Substitutions in a nanobody against a Chlamydiota anti-sigma factor antagonist

The surface we are looking at belongs to an anti-sigma factor antagonist from Chlamydiota. Our nanobody covers a patch of helices and adjoining loops, where nonpolar side chains lie beside serines and an arginine. Every structure and every effect on binding here is computed, and none is measured.

The target sequence: MELREEKSGKAVIFFLKGRLDSTSSPEVEKRILEVIGEAIKHILLDFSALDYISSAGIRILVHCHKELEKKGGEIFLVSVPKPIENVLYITGFLPYFKIFEGKTQALEALSS

The starting nanobody: EVQLVESGGGLVQAGGSLRLSCVASGIDEDDDVMAWYRQPPGNERDWVATIFDEVINYADSVKGRFTVSRDNAKNTLYLQMNSLEPEDTATYYCWDLKNPIWGQGTLVTVSS

Modelled complex:
Amino acid sequence: MELREEKSGKAVIFFLKGRLDSTSSPEVEKRILEVIGEAIKHILLDFSALDYISSAGIRILVHCHKELEKKGGEIFLVSVPKPIENVLYITGFLPYFKIFEGKTQALEALSS
Amino acid sequence: EVQLVESGGGLVQAGGSLRLSCVASGIDEDDDVMAWYRQPPGNERDWVATIFDEVINYADSVKGRFTVSRDNAKNTLYLQMNSLEPEDTATYYCWDLKNPIWGQGTLVTVSS
């Protein structure tokens, strides 16, 4: 698992490469929660290079979503591969997230 | 190596009930997302229900009629199907997220 982040205006974008599973999820969650603690209200998660998500991965996404929602913020998912989107759908968590084709569309949604 | 074996299919009249079984071997603690799919004759596979840890999510077409349960001692996933309709006629498949393989399927035929 590779995790990269960049700041874009008032948003932080995380790029996930590889597998979001029980091994990688704790570090990913820690970094996202640290960004939430820095009063960032808009987080984009780029899934274009994400190969797999387990139940552990789903749990940390839902947890971070709820923590950010408490602060009036929102997590957007960007460039989600079809298999990953399907997992979110069949587990009942797809409605928790807004999904965009790319970061340009997601950033435009923040401006509206 | 993960293997999934479905059973319990058969012919039933509309309004009847069947209980399907999926015996899983080679699964471990990280295999905590499993699902039922069905493939109607001449159609694509459709998602039916997912068990995610203790959480269960159902497709709208089967809510209130179908129930998923798991017996971890027997490594068995169950699908209880009640109030069956002719539109439920399909081959039913078990599916595992971590090792995304299909079982051989079990045919359910619901006669009007």
């Amino acid at each position: 698992m590779e995790l990269r982040e960049e700041k874009s205006g008032k948003a932080v974008i995380f790029f996930l490469k590889g597998r979001l599973d029980s091994t990688s999820s704790p570090e990913v969650e820690k970094r996202i929660l640290e960004v939430i603690g820095e009063a960032i209200k808009h987080i984009l998660l780029d899934f274009s290079a994400l190969d797999y998500i387990s139940s552990a991965g789903i749990r940390i996404l839902v947890h971070c979503h709820k923590e950010l929602e408490k602060k009036g913020g929102e997590i957007f998912l960007v460039s989600v591969p079809k298999p990953i989107e399907n997992v979110l759908y069949i587990t009942g968590f797809l409605p928790y997230f807004k999904i965009f084709e790319g970061k340009t569309q997601a950033l435009e949604a923040l401006s509206s | 190596e993960v293997q999934l074996v479905e059973s319990g299919g058969g012919l039933v009249q509309a309004g009847g009930s069947l209980r399907l079984s999926c015996v899983a071997s080679g699964i471990d603690e990280d295999d905590d997302v499993m699902a039922w799919y069905r493939q109607p004759p001449g159609n694509e596979r459709d998602w039916v229900a997912t068990i995610f840890d203790e959480v269960i999510n159902y497709a709208d077409s089967v809510k209130g009629r179908f129930t998923v349960s798991r017996d971890n001692a027997k490594n068995t996933l169950y699908l209880q199907m009640n109030s069956l309709e002719p539109e439920d006629t399909a081959t039913y498949y078990c599916w595992d997220l971590k090792n995304p393989i299909w079982g051989q399927g079990t045919l359910v035929t619901v006669s009007s």

Numbering runs sequentially along each chain, without any antibody convention. At the outset, the nanobody's CDR1 meets target S55 and R59, its CDR2 stretches from target R59 to F93, and its CDR3 and framework lie mainly against the target helix bearing V87 and I90. Substitutions are always in the binder, and we compare each variant with the parent, meaning the best design so far.

1. We begin with D32E/D53E. In CDR1, D32 hydrogen-bonds to target S55 and forms a salt bridge with target R59, which also pairs with D53 in CDR2. Taken together, the substitutions appear binding-neutral in the prediction, so the parent stays. E53 keeps its salt bridge, while E32 only grazes S55. The polar contacts of D32 may therefore count for little in this pose.

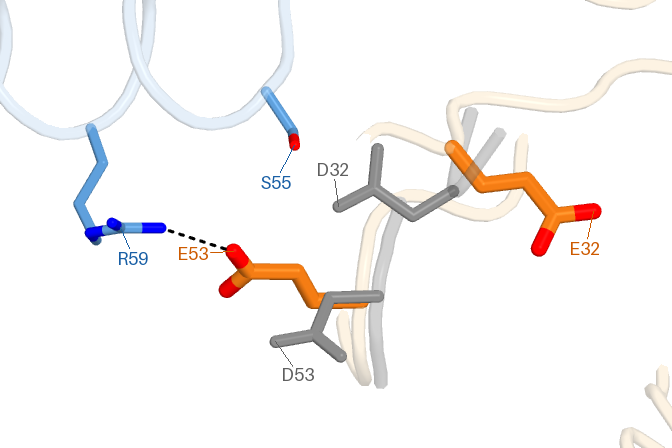
D32E/D53E beside target S55 and R59, with old side chains in gray, new ones in orange and target residues in blue. Here and below, any dashes link polar atoms that lie close in one sampled model; the discussion ignores those that don't recur across predictions.

2. Next is T50L in CDR2, where the threonine rests against target I90 and hydrogen-bonds to its backbone. Our model estimates that binding falls sharply, and we keep the parent. The variant cannot be placed on the target with confidence, so we have no new contacts to read. Leucine lacks the hydroxyl and takes more room, and either could be responsible.

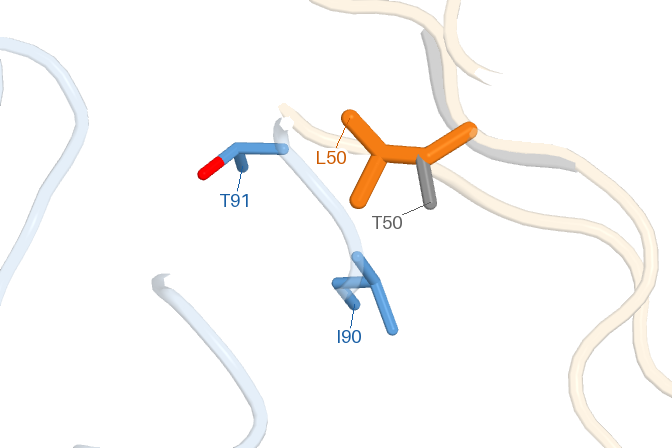
T50L with target I90 and T91.

3. Now consider F52V/K98D. In CDR2, F52 lies against target S55, I58, T91 and F93, while K98 in CDR3 just brushes target Y52. Carrying both, the binder is predicted to bind better, and it becomes the parent. The pose shifts. V52 contacts target I58, R59, V62 and F93, and D98 hydrogen-bonds to both the side chain and backbone of target S55. Binder D31 gains a salt bridge with R59, and binder V33 a backbone hydrogen bond to S55, while D32 loses its bond to that serine. Plausibly the smaller valine permits a new seating that the aspartate secures, but we cannot divide the credit.

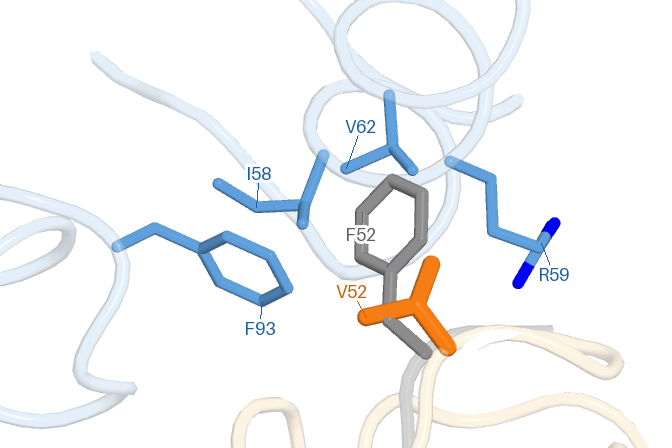
F52V with target I58, R59, V62 and F93.

4. In V33P/L97T, we replace a CDR1 valine that touches target S55 and I58, with a backbone hydrogen bond to S55, and a CDR3 leucine that touches target V87. The pair severely compromises predicted affinity and is dropped. No reliable pose emerges. Proline has no backbone NH and constrains a loop, while threonine offers less nonpolar surface than leucine, so both are suspects.

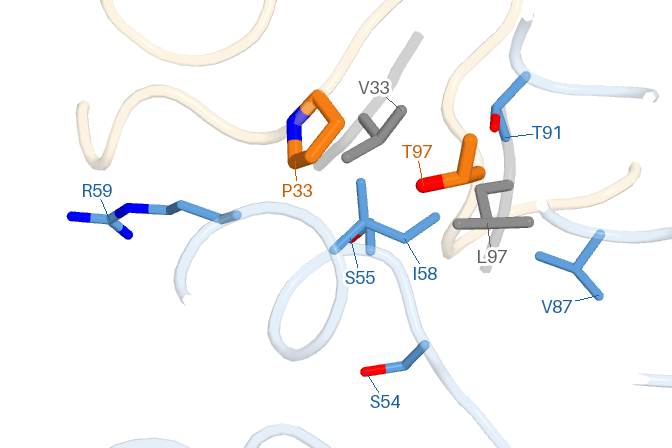
V33P/L97T with target S55, I58, V87 and nearby residues.

5. This variant is D31Y/N57G. D31 in CDR1 holds target R59 through a salt bridge and a backbone hydrogen bond. N57 in CDR2 bonds to the backbone of target G92 and touches target F93. The result is a far weaker predicted hit than the parent, which we keep. Y31 still leans on R59 but without the polar bonds, and G57 makes no lasting contact. Losing grip at two separate places probably explains the drop.

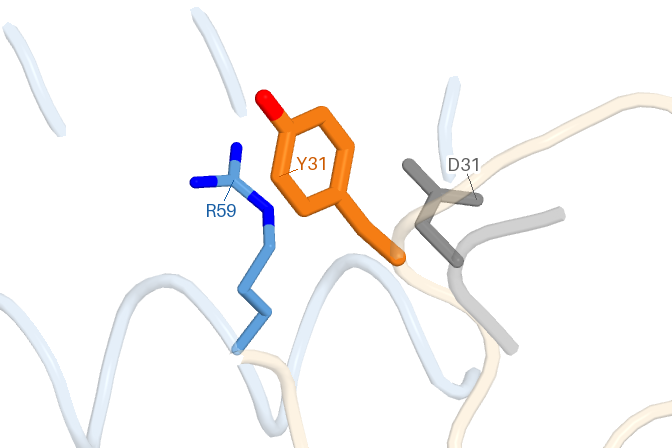
D31Y next to target R59.

6. With D31L/D98S, we change the aspartate paired with target R59 and the aspartate bonded to target S55. Together they appear to disfavor modelled binding, and neither is kept. L31 has no steady partner. S98 still bonds to the S55 side chain but no longer to its backbone, and binder V33 loses its bond to S55 too. Either substitution could account for the decline.

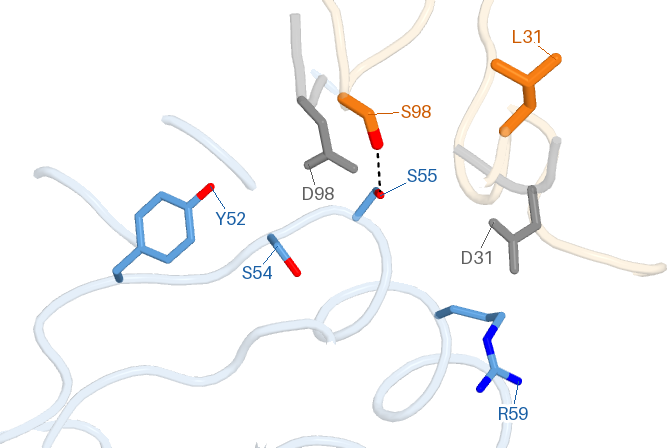
D31L/D98S with target Y52, S54, S55 and R59.

7. D31S changes only the partner of target R59, this time to a small polar residue. Our model estimates diminished binding, so the parent stands. S31 makes no persistent contact. Binder D32 now touches S55 and R59, but binder V52 slips away from target I58 and V62. We can infer that the salt bridge helps hold this pose beyond its immediate neighborhood.

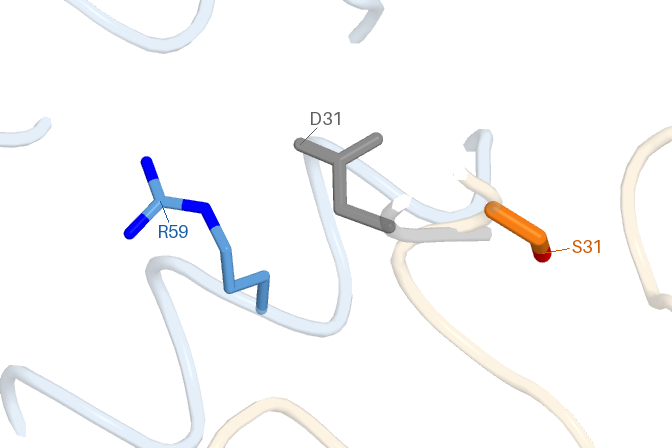
D31S next to target R59.

8. D31H puts a larger polar side chain in place of the same link to target R59. Carrying it, the binder is expected to bind worse than the parent, so D31 stays. H31 also fails to settle on the target, and the bond from binder V33 to target S55 disappears again. Tyrosine, leucine, serine and histidine differ widely, but all lack a negative charge, which is probably what matters opposite this arginine.

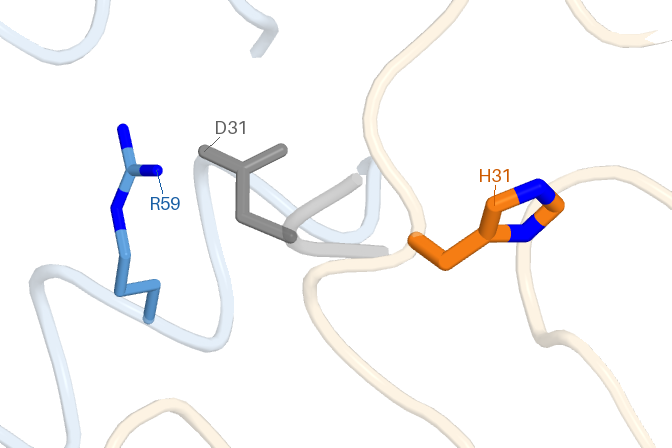
D31H next to target R59.

9. We turn to D53N in CDR2. In the current pose, D53 lies against target R59 without a salt bridge. The substitution compromises predicted affinity and is set aside. N53 touches R59 just as before, so the contacts do not explain the result. Since the two side chains have nearly the same shape, longer-range attraction to the arginine is a reasonable guess.

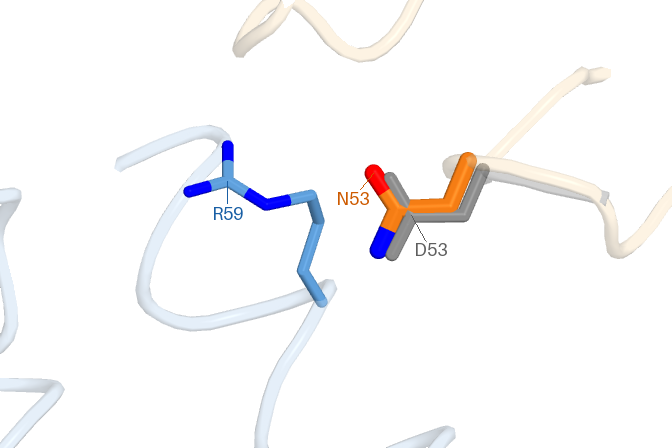
D53N next to target R59.

10. V33L lengthens the CDR1 side chain that touches target S55 and I58, at a position whose backbone bonds to S55. This binder is a stronger predicted hit and becomes the parent. L33 retains those contacts and also reaches target T91 and F93. Binder V55 picks up F93 as well, although binder V52 gives up I58 and V62. The extra carbon likely fills nonpolar space between the two target helices without disturbing the backbone bond.

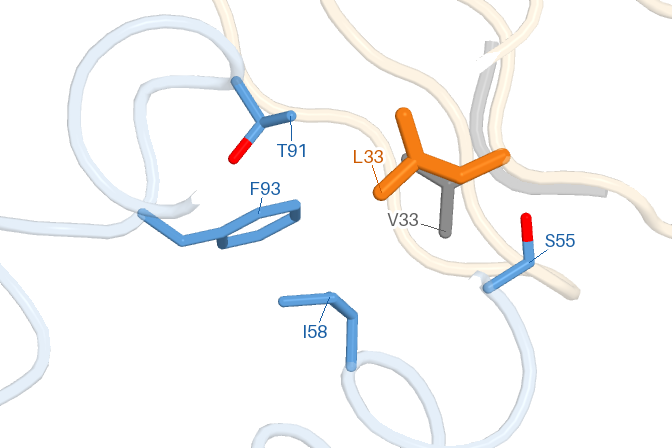
V33L with target S55, I58, T91 and F93.

11. Next comes L33F/D53E. L33 spans target S55, I58, T91 and F93, and D53 sits against target R59. As a pair, they appear to disfavor predicted binding strongly, and the parent remains. F33 reaches R59 but loses T91 and the backbone bond to S55, while E53 forms a salt bridge with target K66. In CDR3, W95 and L97 come off target I90 and V87. D53E was tolerated in variant 1, which points toward the bulky ring, though that was in a different pose.

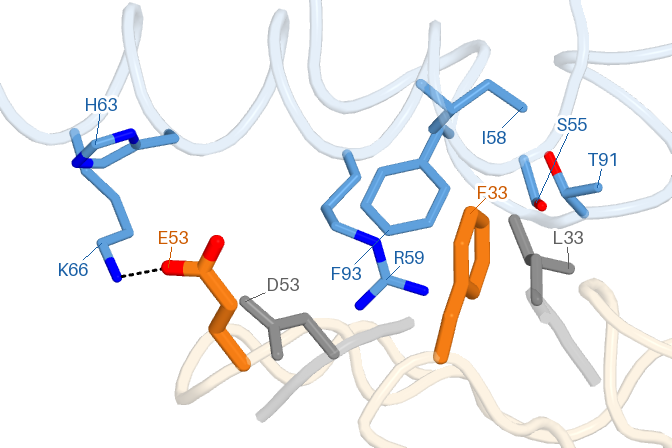
L33F/D53E with target S55, I58, R59, K66, T91 and F93.

12. I56T changes a CDR2 residue that has no steady contact with the target. Our model estimates essentially unchanged binding, and we retain isoleucine. T56 only skims target Y96, and binder T50 loses a contact with target T91. This position seems peripheral enough to accept either a polar or a nonpolar side chain.

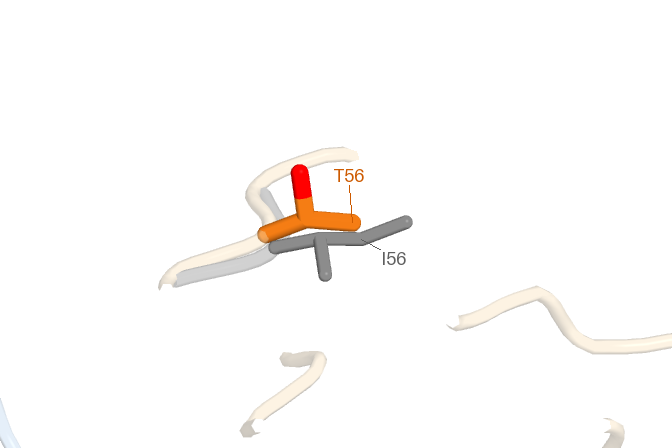
I56T, with no target residue close enough to be drawn.

13. L33F/L97F replaces two leucines, one lying among target S55, I58, T91 and F93, the other against target V87. Carrying both rings, the binder is predicted to bind far worse, and we stay with the parent. F33 keeps only I58 and F93, and F97 touches T91 instead of V87. Binder W47 and N57 also lose contacts. The added bulk may prevent the surfaces from closing, though we cannot say which ring costs more.

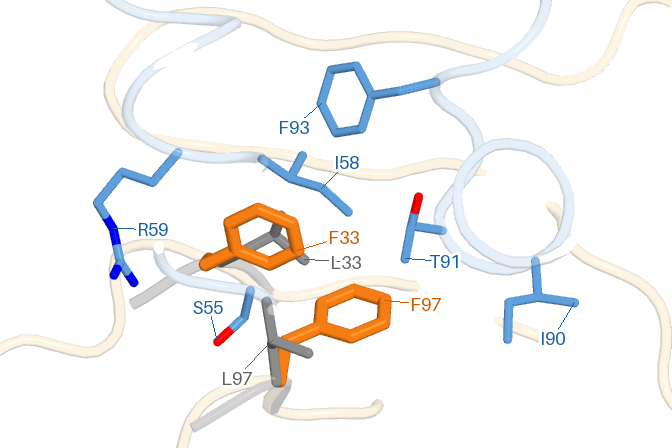
L33F/L97F with target S55, I58, I90, T91 and F93.

14. D32T removes a charge from a CDR1 residue that now only grazes target S55. The substitution leaves predicted affinity about where it was, so the parent is unchanged. T32 touches S55 just as lightly. Unlike its neighbor D31, this aspartate seems to contribute little, even though both carry the same charge.

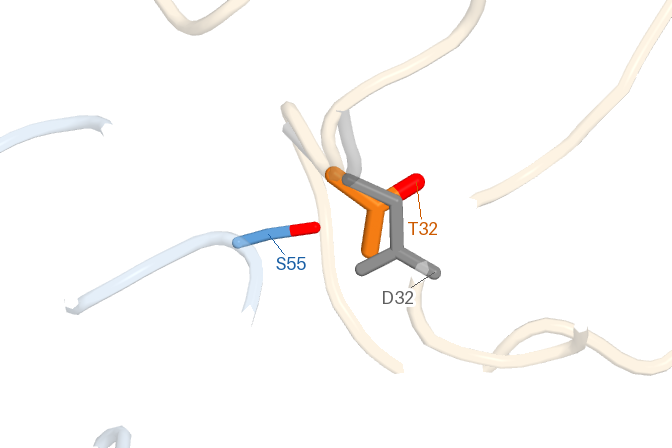
D32T next to target S55.

15. D98G removes the CDR3 side chain that hydrogen-bonds to target S55 and its backbone. This binder is a much weaker predicted hit, and D98 stays. G98 hardly reaches the serine, and binder L33 loses its backbone bond there too. Binder L97 comes into contact with S55, evidently without compensating. With this position changed alone, we can infer that the aspartate anchors the surrounding network, although glycine may also loosen the loop.

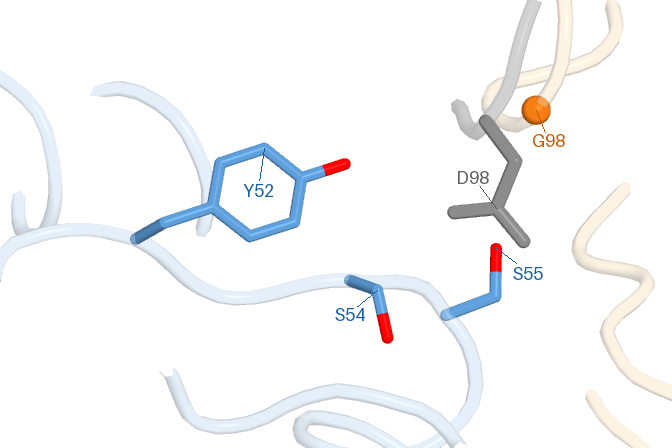
D98G with target Y52, S54 and S55.

16. Now we take D30E/N57I. D30 in CDR1 has no steady target partner, whereas N57 bonds to the backbone of target G92 and touches target F93 and Y96. Together the substitutions appear to favor modelled binding, and both enter the parent. E30 remains unengaged, and I57 lies against G92 and F93 without the hydrogen bond. Framework W47 gains a bond to the backbone of target T91, and binder L97 reaches target S54. A nonpolar side chain plausibly suits the F93 ring, making N57I the likelier contributor, but neither substitution is tested alone.

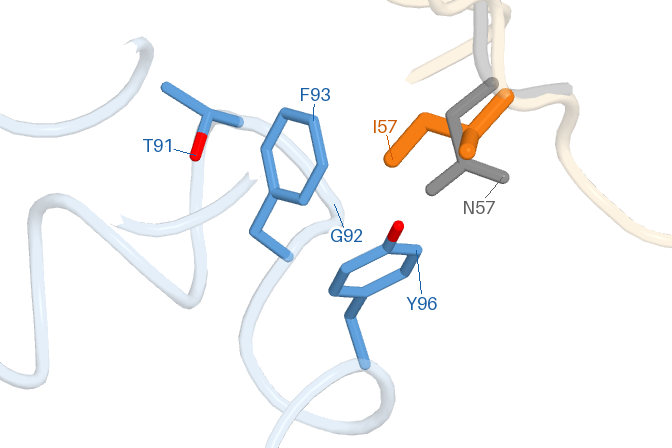
N57I with target T91, G92, F93 and Y96.

17. V55I/D98E lengthens two binder side chains. V55 in CDR2 touches target V62 and K66, and D98 holds target S55. Our model estimates weaker binding, so neither is adopted. I55 trades K66 for target F93. E98 keeps the bonds to S55 and adds another to target Y52, yet the recently gained contacts of W47 with T91 and L97 with S54 vanish. The longer side chains may nudge the binder out of its seat, despite the extra hydrogen bond.

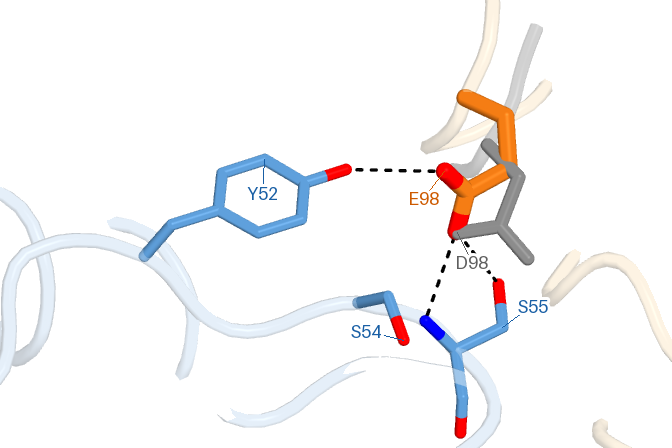
D98E with target Y52, S54 and S55.

18. In L33F/L97Q, we change the leucine spanning target S55, I58, T91 and F93 and the leucine touching target S54 and V87. Carrying this pair, the binder is expected to bind far worse, and the parent holds. F33 again loses T91 and the backbone bond to S55. Q97 bonds to S55, while binder D98 loses its bond to that residue's backbone and binder W95 leaves target I90. Every variant containing F33 fares badly, suggesting that the ring is too large, although it always comes with another substitution.

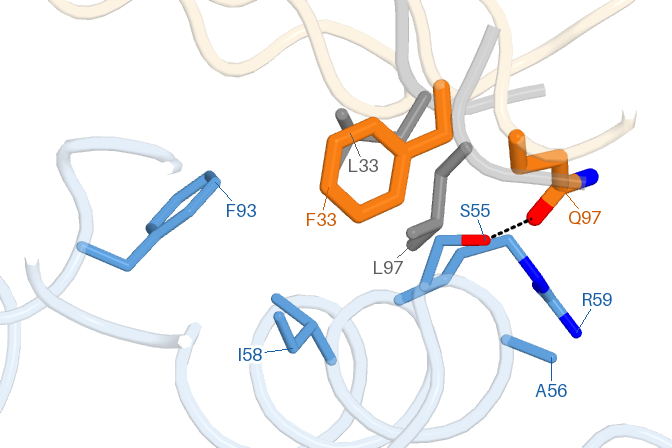
L33F/L97Q with target S55, A56, I58, R59 and F93.

The best design overall is variant 16, which carries D30E/V33L/F52V/N57I/K98D. It is predicted to bind far better than the starting nanobody, with a confidently modelled interface.

Its sequence: EVQLVESGGGLVQAGGSLRLSCVASGIDEEDDLMAWYRQPPGNERDWVATIVDEVIIYADSVKGRFTVSRDNAKNTLYLQMNSLEPEDTATYYCWDLDNPIWGQGTLVTVSS

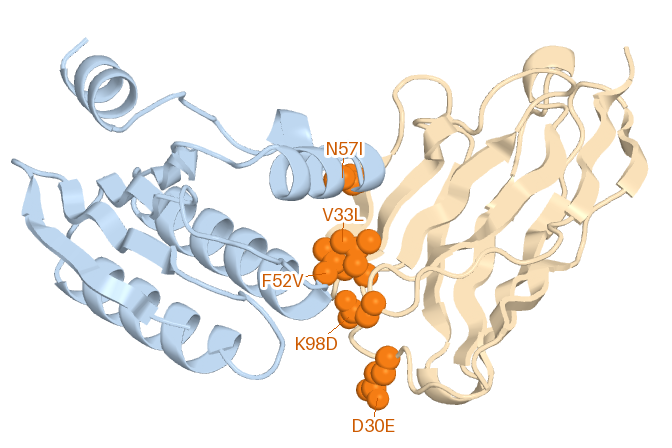
The final complex, with the target in pale blue, the binder in pale orange and side chains that differ from the start as orange spheres.

So what does this target want? Around target S55, the predictions favor aspartate at binder position 98, together with a backbone hydrogen bond from position 33. Across target I58, T91 and F93, they favor a medium-sized nonpolar side chain, with leucine at 33 doing better than valine. Binder V52 and I57 also cover F93, though each arrives with a second substitution. Binder T50 and W47 bond to the backbone of target T91, while binder W95 and L97 cover target I90 and V87.

Toward target R59 and K66, the predictions favor an acidic face. Binder D53 lies against R59, and binder E54 pairs with K66. Binder D31 is worth keeping because every replacement fares worse, although it is not among the final design's steady contacts. Positions 32 and 56 tolerate the substitutions tried.

The predictions argue against removing the charge at 31 or 53, placing glycine at 98, or putting leucine at 50. Less certainly, since these come only in pairs, they disfavor proline or phenylalanine at 33, replacing the leucine at 97, and lengthening the side chains at 55 and 98.